Interviewer: A tryptophan sits on a loop of the site we are discussing, near a run of small, nonpolar strand residues. The target is a nitrilase-related carbon-nitrogen hydrolase from Nocardia, possibly one domain of it.

The target sequence is: MSGRVRVAAVQAEPKWLNLAAGVEQAIELIEAAADGGAQLVAFPETFLPGFPWWMWLNSVDWGEEFLARYLANALTAEGPELRAIAYAARRRGIHVSIGFAERSGREVYMSQAIVDADGEISIARKGEPTGLERTVLHRAGGESQRVCGNTR

The starting minibinder, 69 residues long, is: GVAFADLEPDETVTIRQRDPLNPGEAINFEFTNRDGLVIPRPWRSAADDEDPDPDDAGGDLIEVAVRLQ

Predicted complex (target, then binder):
């Protein structure tokens, strides 16, 4: 009994470059994970709004249009999208780990949000070339803790 | 949908799927349960890689830990 946990991994096609639809989809998946008794549901990297695979292909002809749509569908850390997800997590009493594109000023990061079962949000960004790896510690039904690591 | 796993203390489980939007790639989740502290690690690998390793993913990794118990 003690120490055993049940987790869920999302296996769904993201709503590519459509933030609003992606948030609705994320909430439905959180509900499904909670219905199955999971204590934590984890989403893939940049599930909102989808993985930016075009950046690896680097074609001038189409990369600018995709970049514009990507920026338009990136989230902010303080935006209503993460709050909606946090509300769903709180309502169902489940922890969420979700990858998303985070816009901050003119920069976009690959970030991960941890939402605890009380709806509290912590965010870790994928690092720059100087790199920050972060360990975010959340306690179920209680205080959240953060552990940050640095990499070069 | 979603795929479920039950992890005993100190157990690591990997859940894997083909990326439906880029089927040459797989999306992997490695979950480690350190006595109720759970570390989920999503990463991408080639879909035909028979032994994907998150340490081979390249680039910076985000490592988060969630206290579930």
């Amino acid at each position: 009994m003690s120490g055993r946990v049940r987790v869920a991994a999302v296996q769904a096609e993201p709503k590519w470059l459509n933030l609003a639809a992606g948030v609705e989809q994320a909430i439905e998946l959180i509900e499904a994970a909670a219905d199955g008794g999971a204590q934590l549901v984890a989403f893939p990297e940049t599930f909102l709004p989808g993985f930016p695979w075009w950046m690896w292909l680097n074609s001038v002809d189409w990369g600018e249009e995709f970049l514009a749509r990507y920026l338009a569908n990136a989230l902010t850390a303080e935006g209503p999208e993460l709050r909606a997800i946090a509300y769903a997590a709180r309502r169902r009493g489940i922890h969420v780990s979700i990858g998303f594109a985070e816009r901050s000023g003119r920069e976009v990061y690959m970030s991960q949000a941890i939402v605890d079962a009380d709806g509290e949000i912590s965010i870790a960004r994928k690092g720059e070339p100087t790199g920050l790896e972060r360990t975010v510690l959340h306690r179920a039904g209680g205080e959240s803790q953060r552990v940050c690591g640095n990499t070069r | 949908g979603v795929a479920f796993a039950d992890l005993e203390p100190d157990e690591t489980v990997t859940i894997r799927q083909r990326d439906p939007l880029n089927p040459g790639e797989a999306i992997n989740f490695e979950f480690t349960n350190r006595d109720g502290l759970v570390i989920p690690r999503p990463w991408r690998s080639a879909a035909d890689d028979e032994d994907p390793d998150p340490d081979d993913a390249g680039g910076d990794l985000i490592e988060v830990a969630v206290r579930l118990q």

How do they meet?

Designer: The binder's first strand pairs with target Val5 to Gln11 through backbone hydrogen bonds. All structures and effects here are computed, by comparing predicted interfaces, rather than measured. Each mutant is compared with the working design and replaces it only by ranking higher.

Interviewer: Take I15H+P20Q. Binder Ile15 rests on target Ala9, and Pro20 on target Glu13.

Designer: The ranking is essentially unchanged. His15 still covers target Ala9, while Gln20 only grazes the loop, so both positions seem to have some latitude.

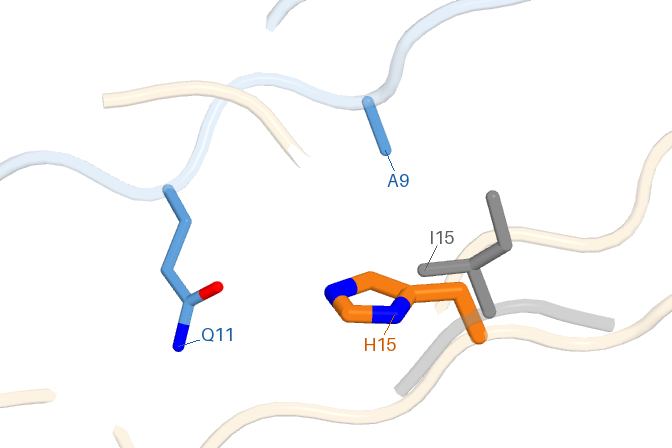
I15H beside target Ala9 and Gln11, with the old side chain gray, the new one orange and target residues blue. Throughout, dashed lines are the polar contacts of just the one model drawn; only those that persist from model to model count as bonds in the text.

Interviewer: What about F4W+P9H+D35Q+Q69D? Binder Phe4 lies against target Arg6, Ala8, Ala33, Gly36 and Ala38. Pro9, Gln69 and, faintly, Asp35 touch target Gly3.

Designer: The calculation strongly disfavors it. The binder repositions, Trp4 loses target Ala33 and Ala38, and Gln35 and Asp69 disengage, though His9 gains a backbone hydrogen bond. Tryptophan may be too bulky between strand and helix, but it is not tested alone.

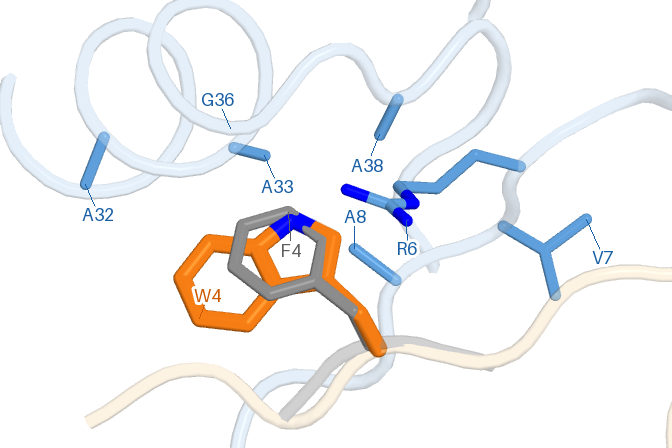
F4W among target Arg6, Ala8, Ala33, Gly36 and Ala38.

Interviewer: F4M+R44A changes that phenylalanine again, plus binder Arg44, which leans on target Phe51.

Designer: It ranks lower. Met4 keeps most of the ring's contacts, whereas Ala44 reaches nothing. Losing the long arginine is a plausible cause, although methionine could contribute.

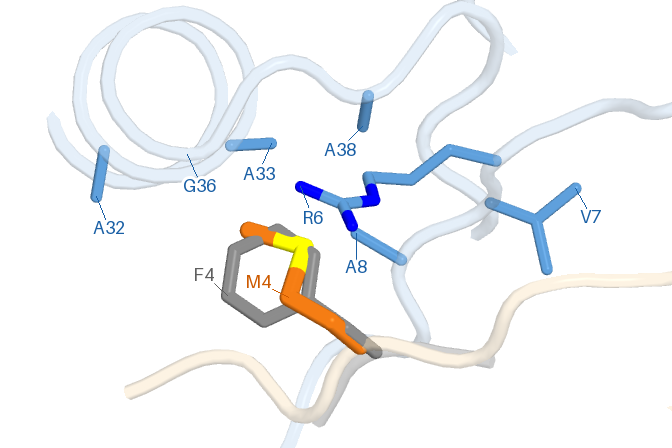
F4M near target Ala8, Ala33, Gly36 and Ala38.

Interviewer: And A3V+F4L+P42I+I62T? Besides Phe4, that changes binder Ala3, paired with target Ala9; Pro42, brushing target Phe43 to Glu45; and Ile62, against target Gln112 and Lys126.

Designer: The modelled interface improves, and this becomes the working design. Val3 preserves the pairing, and valine generally suits strands. Leu4 touches target Ala8 and Gly36, while binder Val2 gains target Ala32 and Ala33, perhaps using room the ring vacates. Ile42 and Thr62 make only light contact. No single substitution can claim the gain.

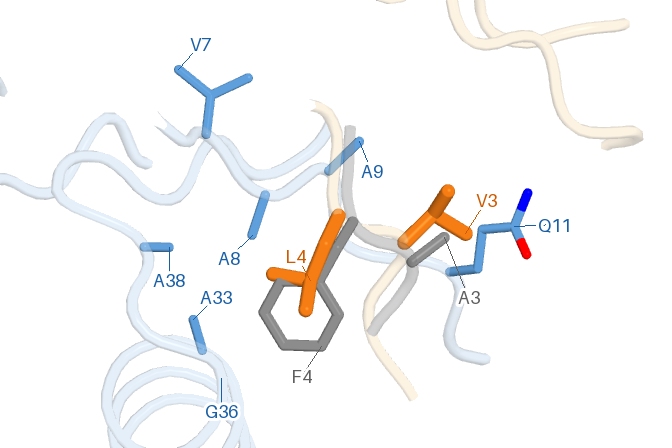
F4L and A3V near target Ala8, Ala9, Gln11 and Gly36.

Interviewer: In V38A+R67V, binder Val38 starts against target Val5, and Arg67 just reaches target His95.

Designer: This is predicted to impair binding. Val67 makes a backbone hydrogen bond to target His95, but Ala38 loses target Val5, probably being too short to cover that nonpolar spot.

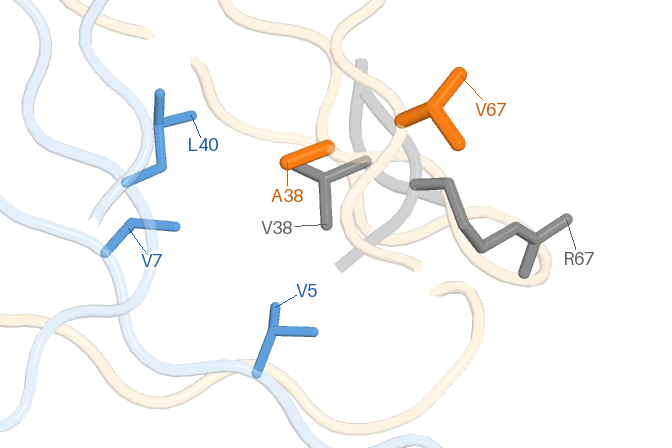
V38A and R67V, with target Val5, Val7 and Leu40.

Interviewer: Consider L21R+F29V+R44I+A65T. Binder Leu21 touches target Glu13 and Trp16, the loop tryptophan. Phe29 covers target Ala9 and Ala42 to Pro44, Arg44 forms a salt bridge with target Glu45, and Ala65 has no partner.

Designer: It is predicted to bind much worse. The binder moves, Arg21 goes to target Trp56, Val29 retains only target Ala9, and Ile44 cannot form the salt bridge. Several anchors probably weaken together.

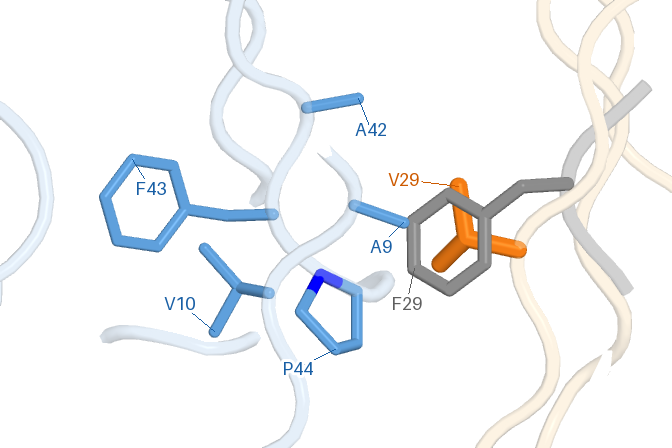
F29V with target Ala9, Ala42, Phe43 and Pro44.

Interviewer: D6A+E8A replaces the binder acids that form salt bridges with target Arg6 and Arg4, respectively.

Designer: The modelled interface deteriorates sharply. Both bridges vanish, the binder settles differently, and its Gln17 lets go of target Val10 and Gln11. The acids likely help position the strand along this positively charged stretch.

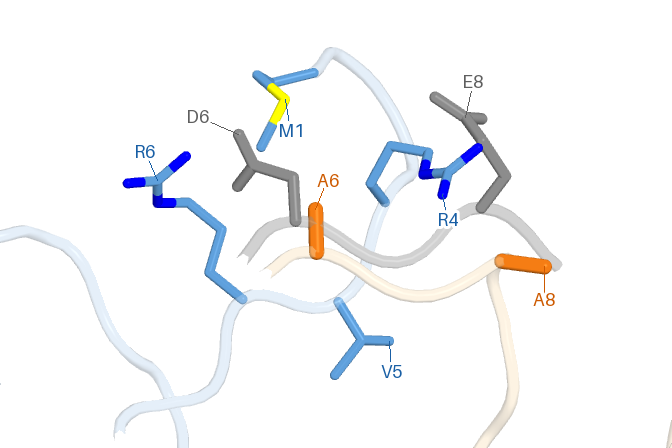
D6A and E8A beside target Arg4 and Arg6.

Interviewer: How does G1N+A5N+D6N+A65K fare? Binder Gly1 and Ala5 pair with target Gln11 and Val7, Asp6 bridges to target Arg6, and Ala65 is free.

Designer: The calculation shows no real preference. The backbone bonds survive, Lys65 stays free, and Asn6 hydrogen-bonds to target Arg6. A neutral polar group apparently suffices there, at least with binder Glu8 present.

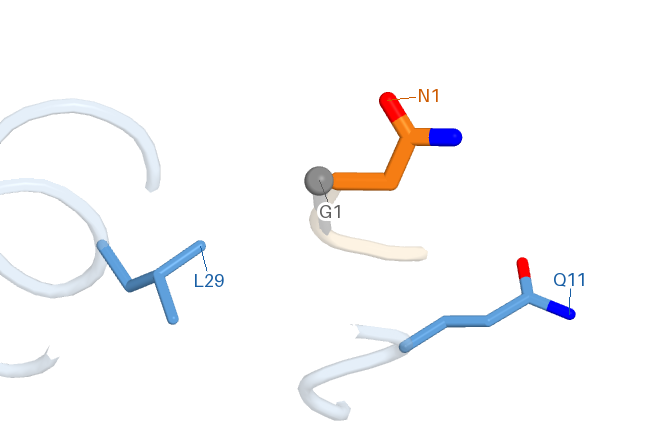
G1N near target Gln11 and Leu29.

Interviewer: Take P20N+N33T+T62W+V64Q. Binder Pro20 touches target Glu13, Asn33 hydrogen-bonds to target Gly3, Thr62 skims target Ala124 and Lys126, and Val64 meets target Ile114.

Designer: It ranks about level. Trp62 spreads over a broad patch and hydrogen-bonds to target Glu45, and Gln64 keeps target Ile114. However, Asn20 detaches and Thr33 loses the hydrogen bond, so gains and losses may cancel.

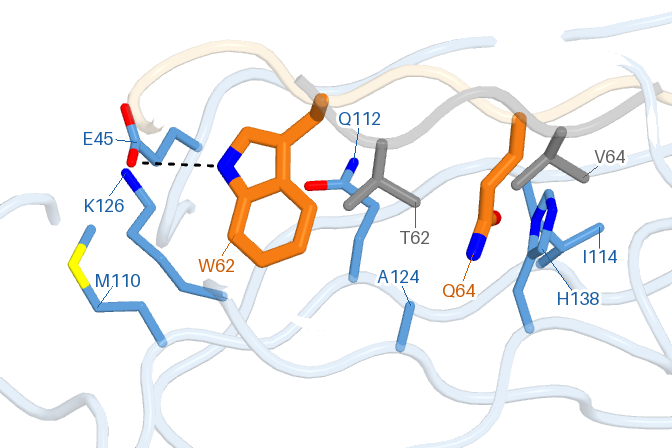
T62W and V64Q with target Glu45, Gln112, Ile114 and Lys126.

Interviewer: What of L21Y+T62E, with binder Leu21 on target Glu13 and Trp16, and Thr62 lightly engaged?

Designer: Predicted binding hardly moves. Tyr21 keeps both partners and adds a hydrogen bond to target Glu13, while Glu62 remains peripheral. The ring seems to replace leucine adequately.

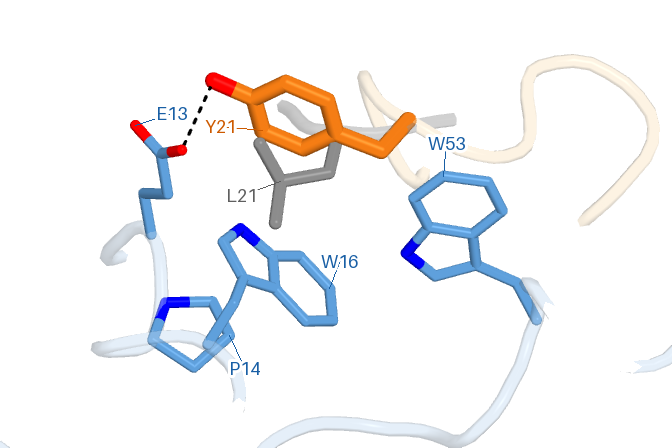
L21Y with target Glu13, Pro14, Trp16 and Trp53.

Interviewer: T62Q+V64Y changes that threonine and binder Val64, which contacts target Ile114.

Designer: The modelled interface is comparable. Gln62 makes glancing contact, and Tyr64 extends to target Gln112 and Ala124. Extra coverage in this region does not appear to pay.

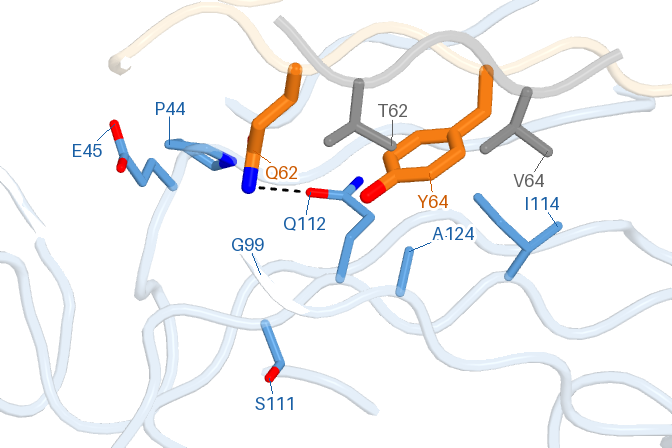
V64Y and T62Q near target Gln112, Ile114 and Ala124.

Interviewer: Then A65R+Q69N? Binder Ala65 has no partner, while Gln69 hydrogen-bonds to the backbone of target Gly3 and Arg4.

Designer: The calculation favors it, so both substitutions join the working design. Neither new residue holds a lasting contact, leaving the gain without a direct explanation. It may be indirect: binder Val38 and Val66 now reach target Leu40, replacing Phe31 and Leu68 there.

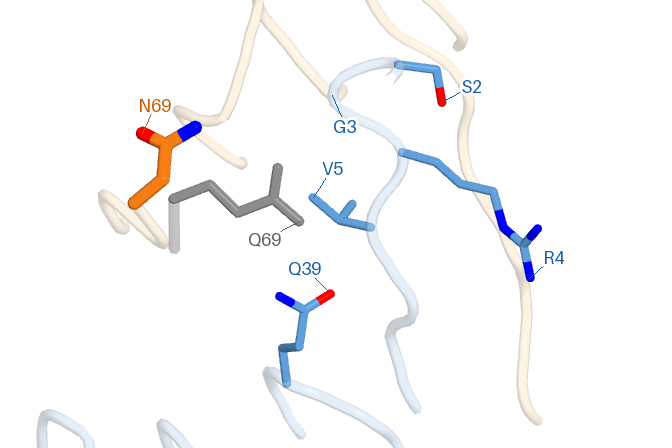
Q69N near target Gly3, Arg4 and Val5.

Interviewer: In V3N+A5N+F31Y+R44S, binder Val3 and Ala5 are in the paired strand, Phe31 covers target Val7, Ala9 and Ala42, and Arg44 bridges to target Glu45.

Designer: It ranks far lower, with no reliable placement from which to read contacts. A5N is tolerated in an earlier mutant, so suspicion falls more on the weaker strand former at 3, a hydroxyl against nonpolar surface at 31, or the lost charge at 44.

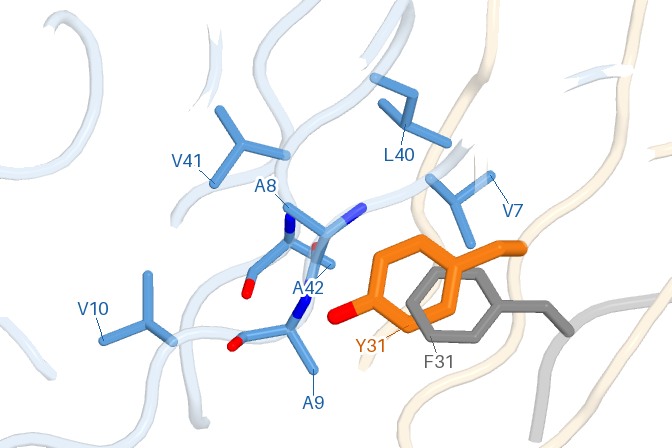
F31Y, laid onto the earlier design's pose, near target Val7, Ala9 and Ala42.

Interviewer: And L4F+P40L? Binder Leu4 touches target Arg6, Ala8 and Gly36, and Pro40 grazes target Leu40.

Designer: Predicted binding stays much the same. Phe4 regains target Ala33 and Ala38, and the binder's new Leu40 meets target Ala42. Either leucine or phenylalanine seems to fit position 4, which cautions against crediting F4L for the earlier gain.

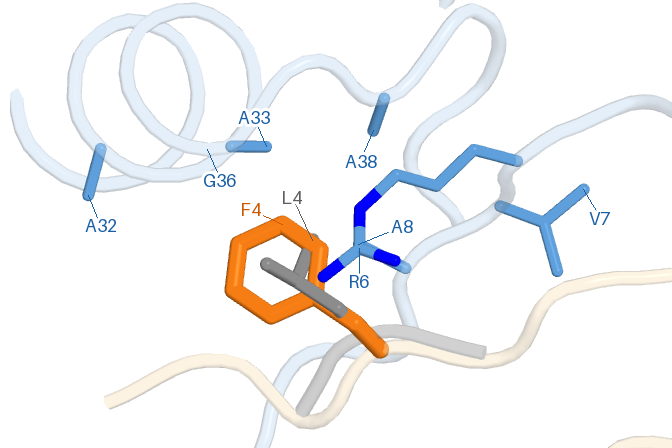
L4F with target Arg6, Ala8, Ala33, Gly36 and Ala38.

Interviewer: With L7V+V64Q, binder Leu7 pairs with target Val5 and touches target Val7, while Val64 meets target Gln112 and Ile114.

Designer: This one is disfavored by the calculation. Both positions keep their partners, and Gln64 adds a hydrogen bond, so their contacts do not explain it. Since V64Q also appears in a neutral mutant, the shorter side chain at 7 is a tentative suspect.

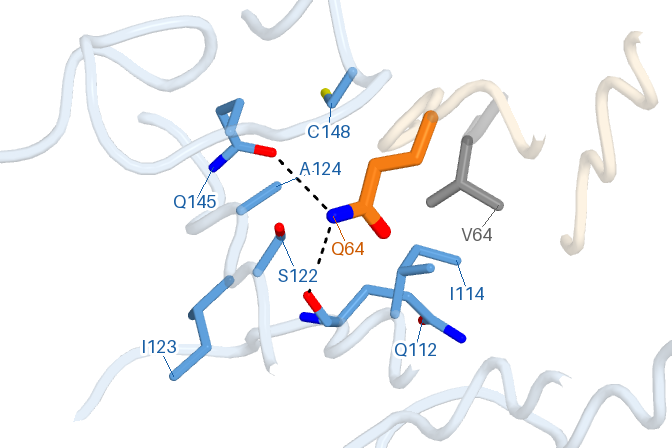
V64Q with target Gln112, Ile114 and Ala124.

Interviewer: L7F+P40D+R44K+V64I changes those two again, plus binder Pro40 near target Leu40 and Arg44 on target Glu45 and Phe51.

Designer: The modelled interface deteriorates severely, and the binder's position becomes uncertain. An acid beside target Leu40 or crowding at 7 could be responsible, but the substitutions cannot be separated.

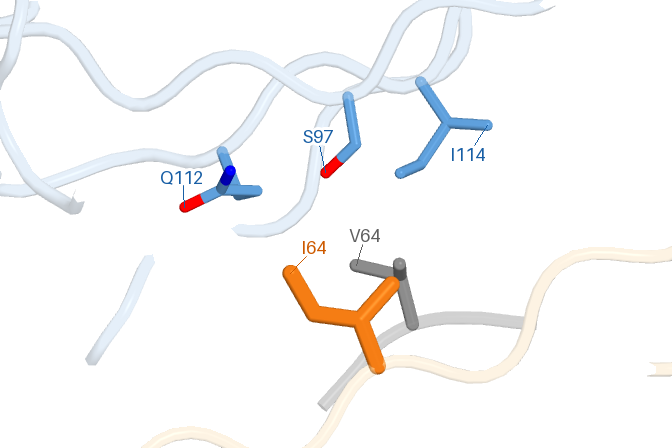
V64I near target Ser97, Gln112 and Ile114.

Interviewer: Consider L21F+P40G+G59N+D60S. Binder Leu21 lies on target Glu13, Pro14 and Trp16, Pro40 skims target Leu40, and Gly59 and Asp60 sit by target Lys126, Asp60 through a backbone hydrogen bond.

Designer: It is predicted to bind far worse. The binder relocates, and all the new residues lose touch. With tyrosine tolerated at 21, ring size is an unconvincing cause; altered backbone flexibility at 40 or 59 may matter more.

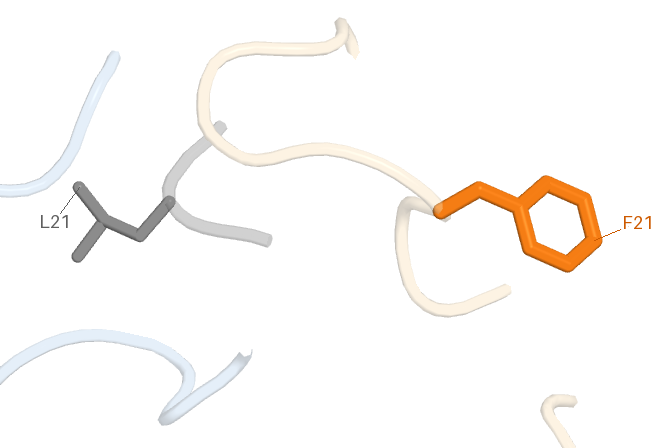
L21F, with the old binder laid onto the new pose and no target residue close enough to draw.

Interviewer: What about L21A+G24D, changing that same leucine and binder Gly24, which has no partner?

Designer: The mutant ranks lower. Ala21 keeps only target Trp16, suggesting that this loop needs a larger side chain. Asp24 touches nothing, though replacing a loop glycine could carry its own cost.

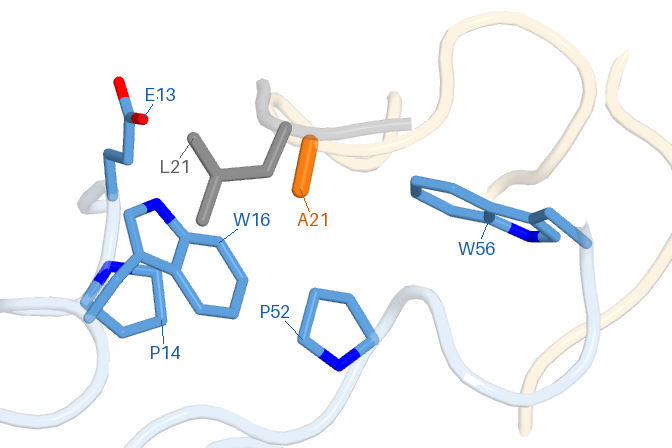
L21A with target Glu13, Pro14 and Trp16.

Interviewer: And F29R+F31L? Together those binder rings cover target Val7, Ala9 and Ala42 to Pro44.

Designer: The pair is predicted to impair binding. Arg29 trades its packing for a hydrogen bond to the backbone of target Val10, and Leu31 retains only target Val7. Such small nonpolar residues probably need broad rings to cover them.

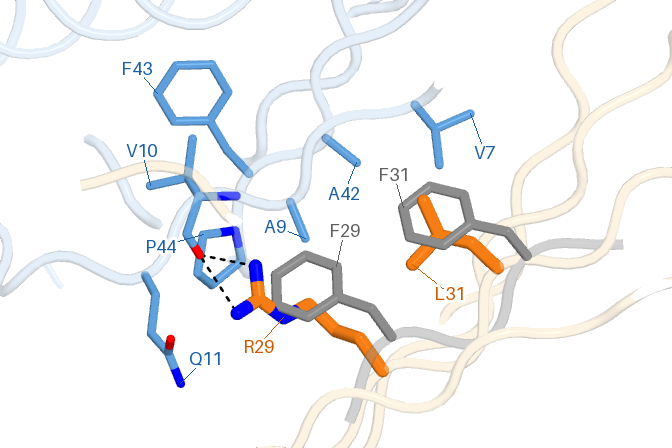
F29R and F31L with target Val7, Ala9, Val10, Ala42 and Pro44.

Interviewer: Which design comes out best overall?

Designer: The one carrying A3V+F4L+P42I+I62T+A65R+Q69N. It ranks higher than the start and has a confidently predicted interface, though real binding is unknown.

Its sequence is: GVVLADLEPDETVTIRQRDPLNPGEAINFEFTNRDGLVIPRIWRSAADDEDPDPDDAGGDLTEVRVRLN

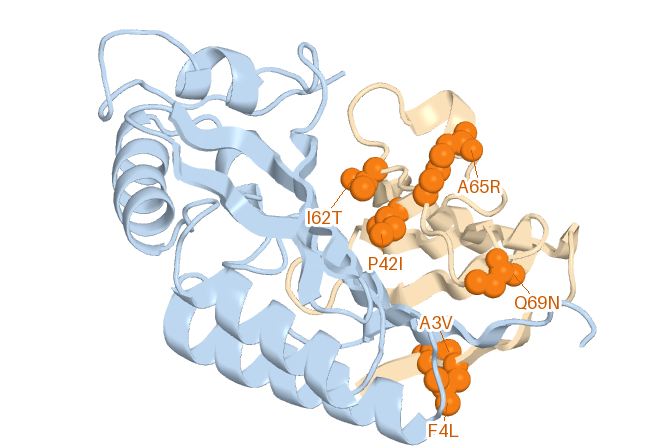
The final complex, with the target pale blue, the binder pale orange and side chains that differ from the start as orange spheres.

Interviewer: So what does this target want from a binder?

Designer: The predictions favor a strand at binder positions 1 to 7 paired along target Val5 to Gln11, with leucine or phenylalanine at 4 and leucine at 7. They favor acids at 6 and 8 facing the target's arginines, with asparagine acceptable at 6, and Arg44 by target Glu45 and Phe51. Nonpolar cover comes from phenylalanines at 29 and 31, valine at 38, and leucine or tyrosine at 21 against target Trp16. Positions 62 and 65 are permissive. Although these lessons come from combined substitutions, the predictions argue against shrinking the nonpolar anchors, putting charge on the nonpolar patch, or stripping both acids.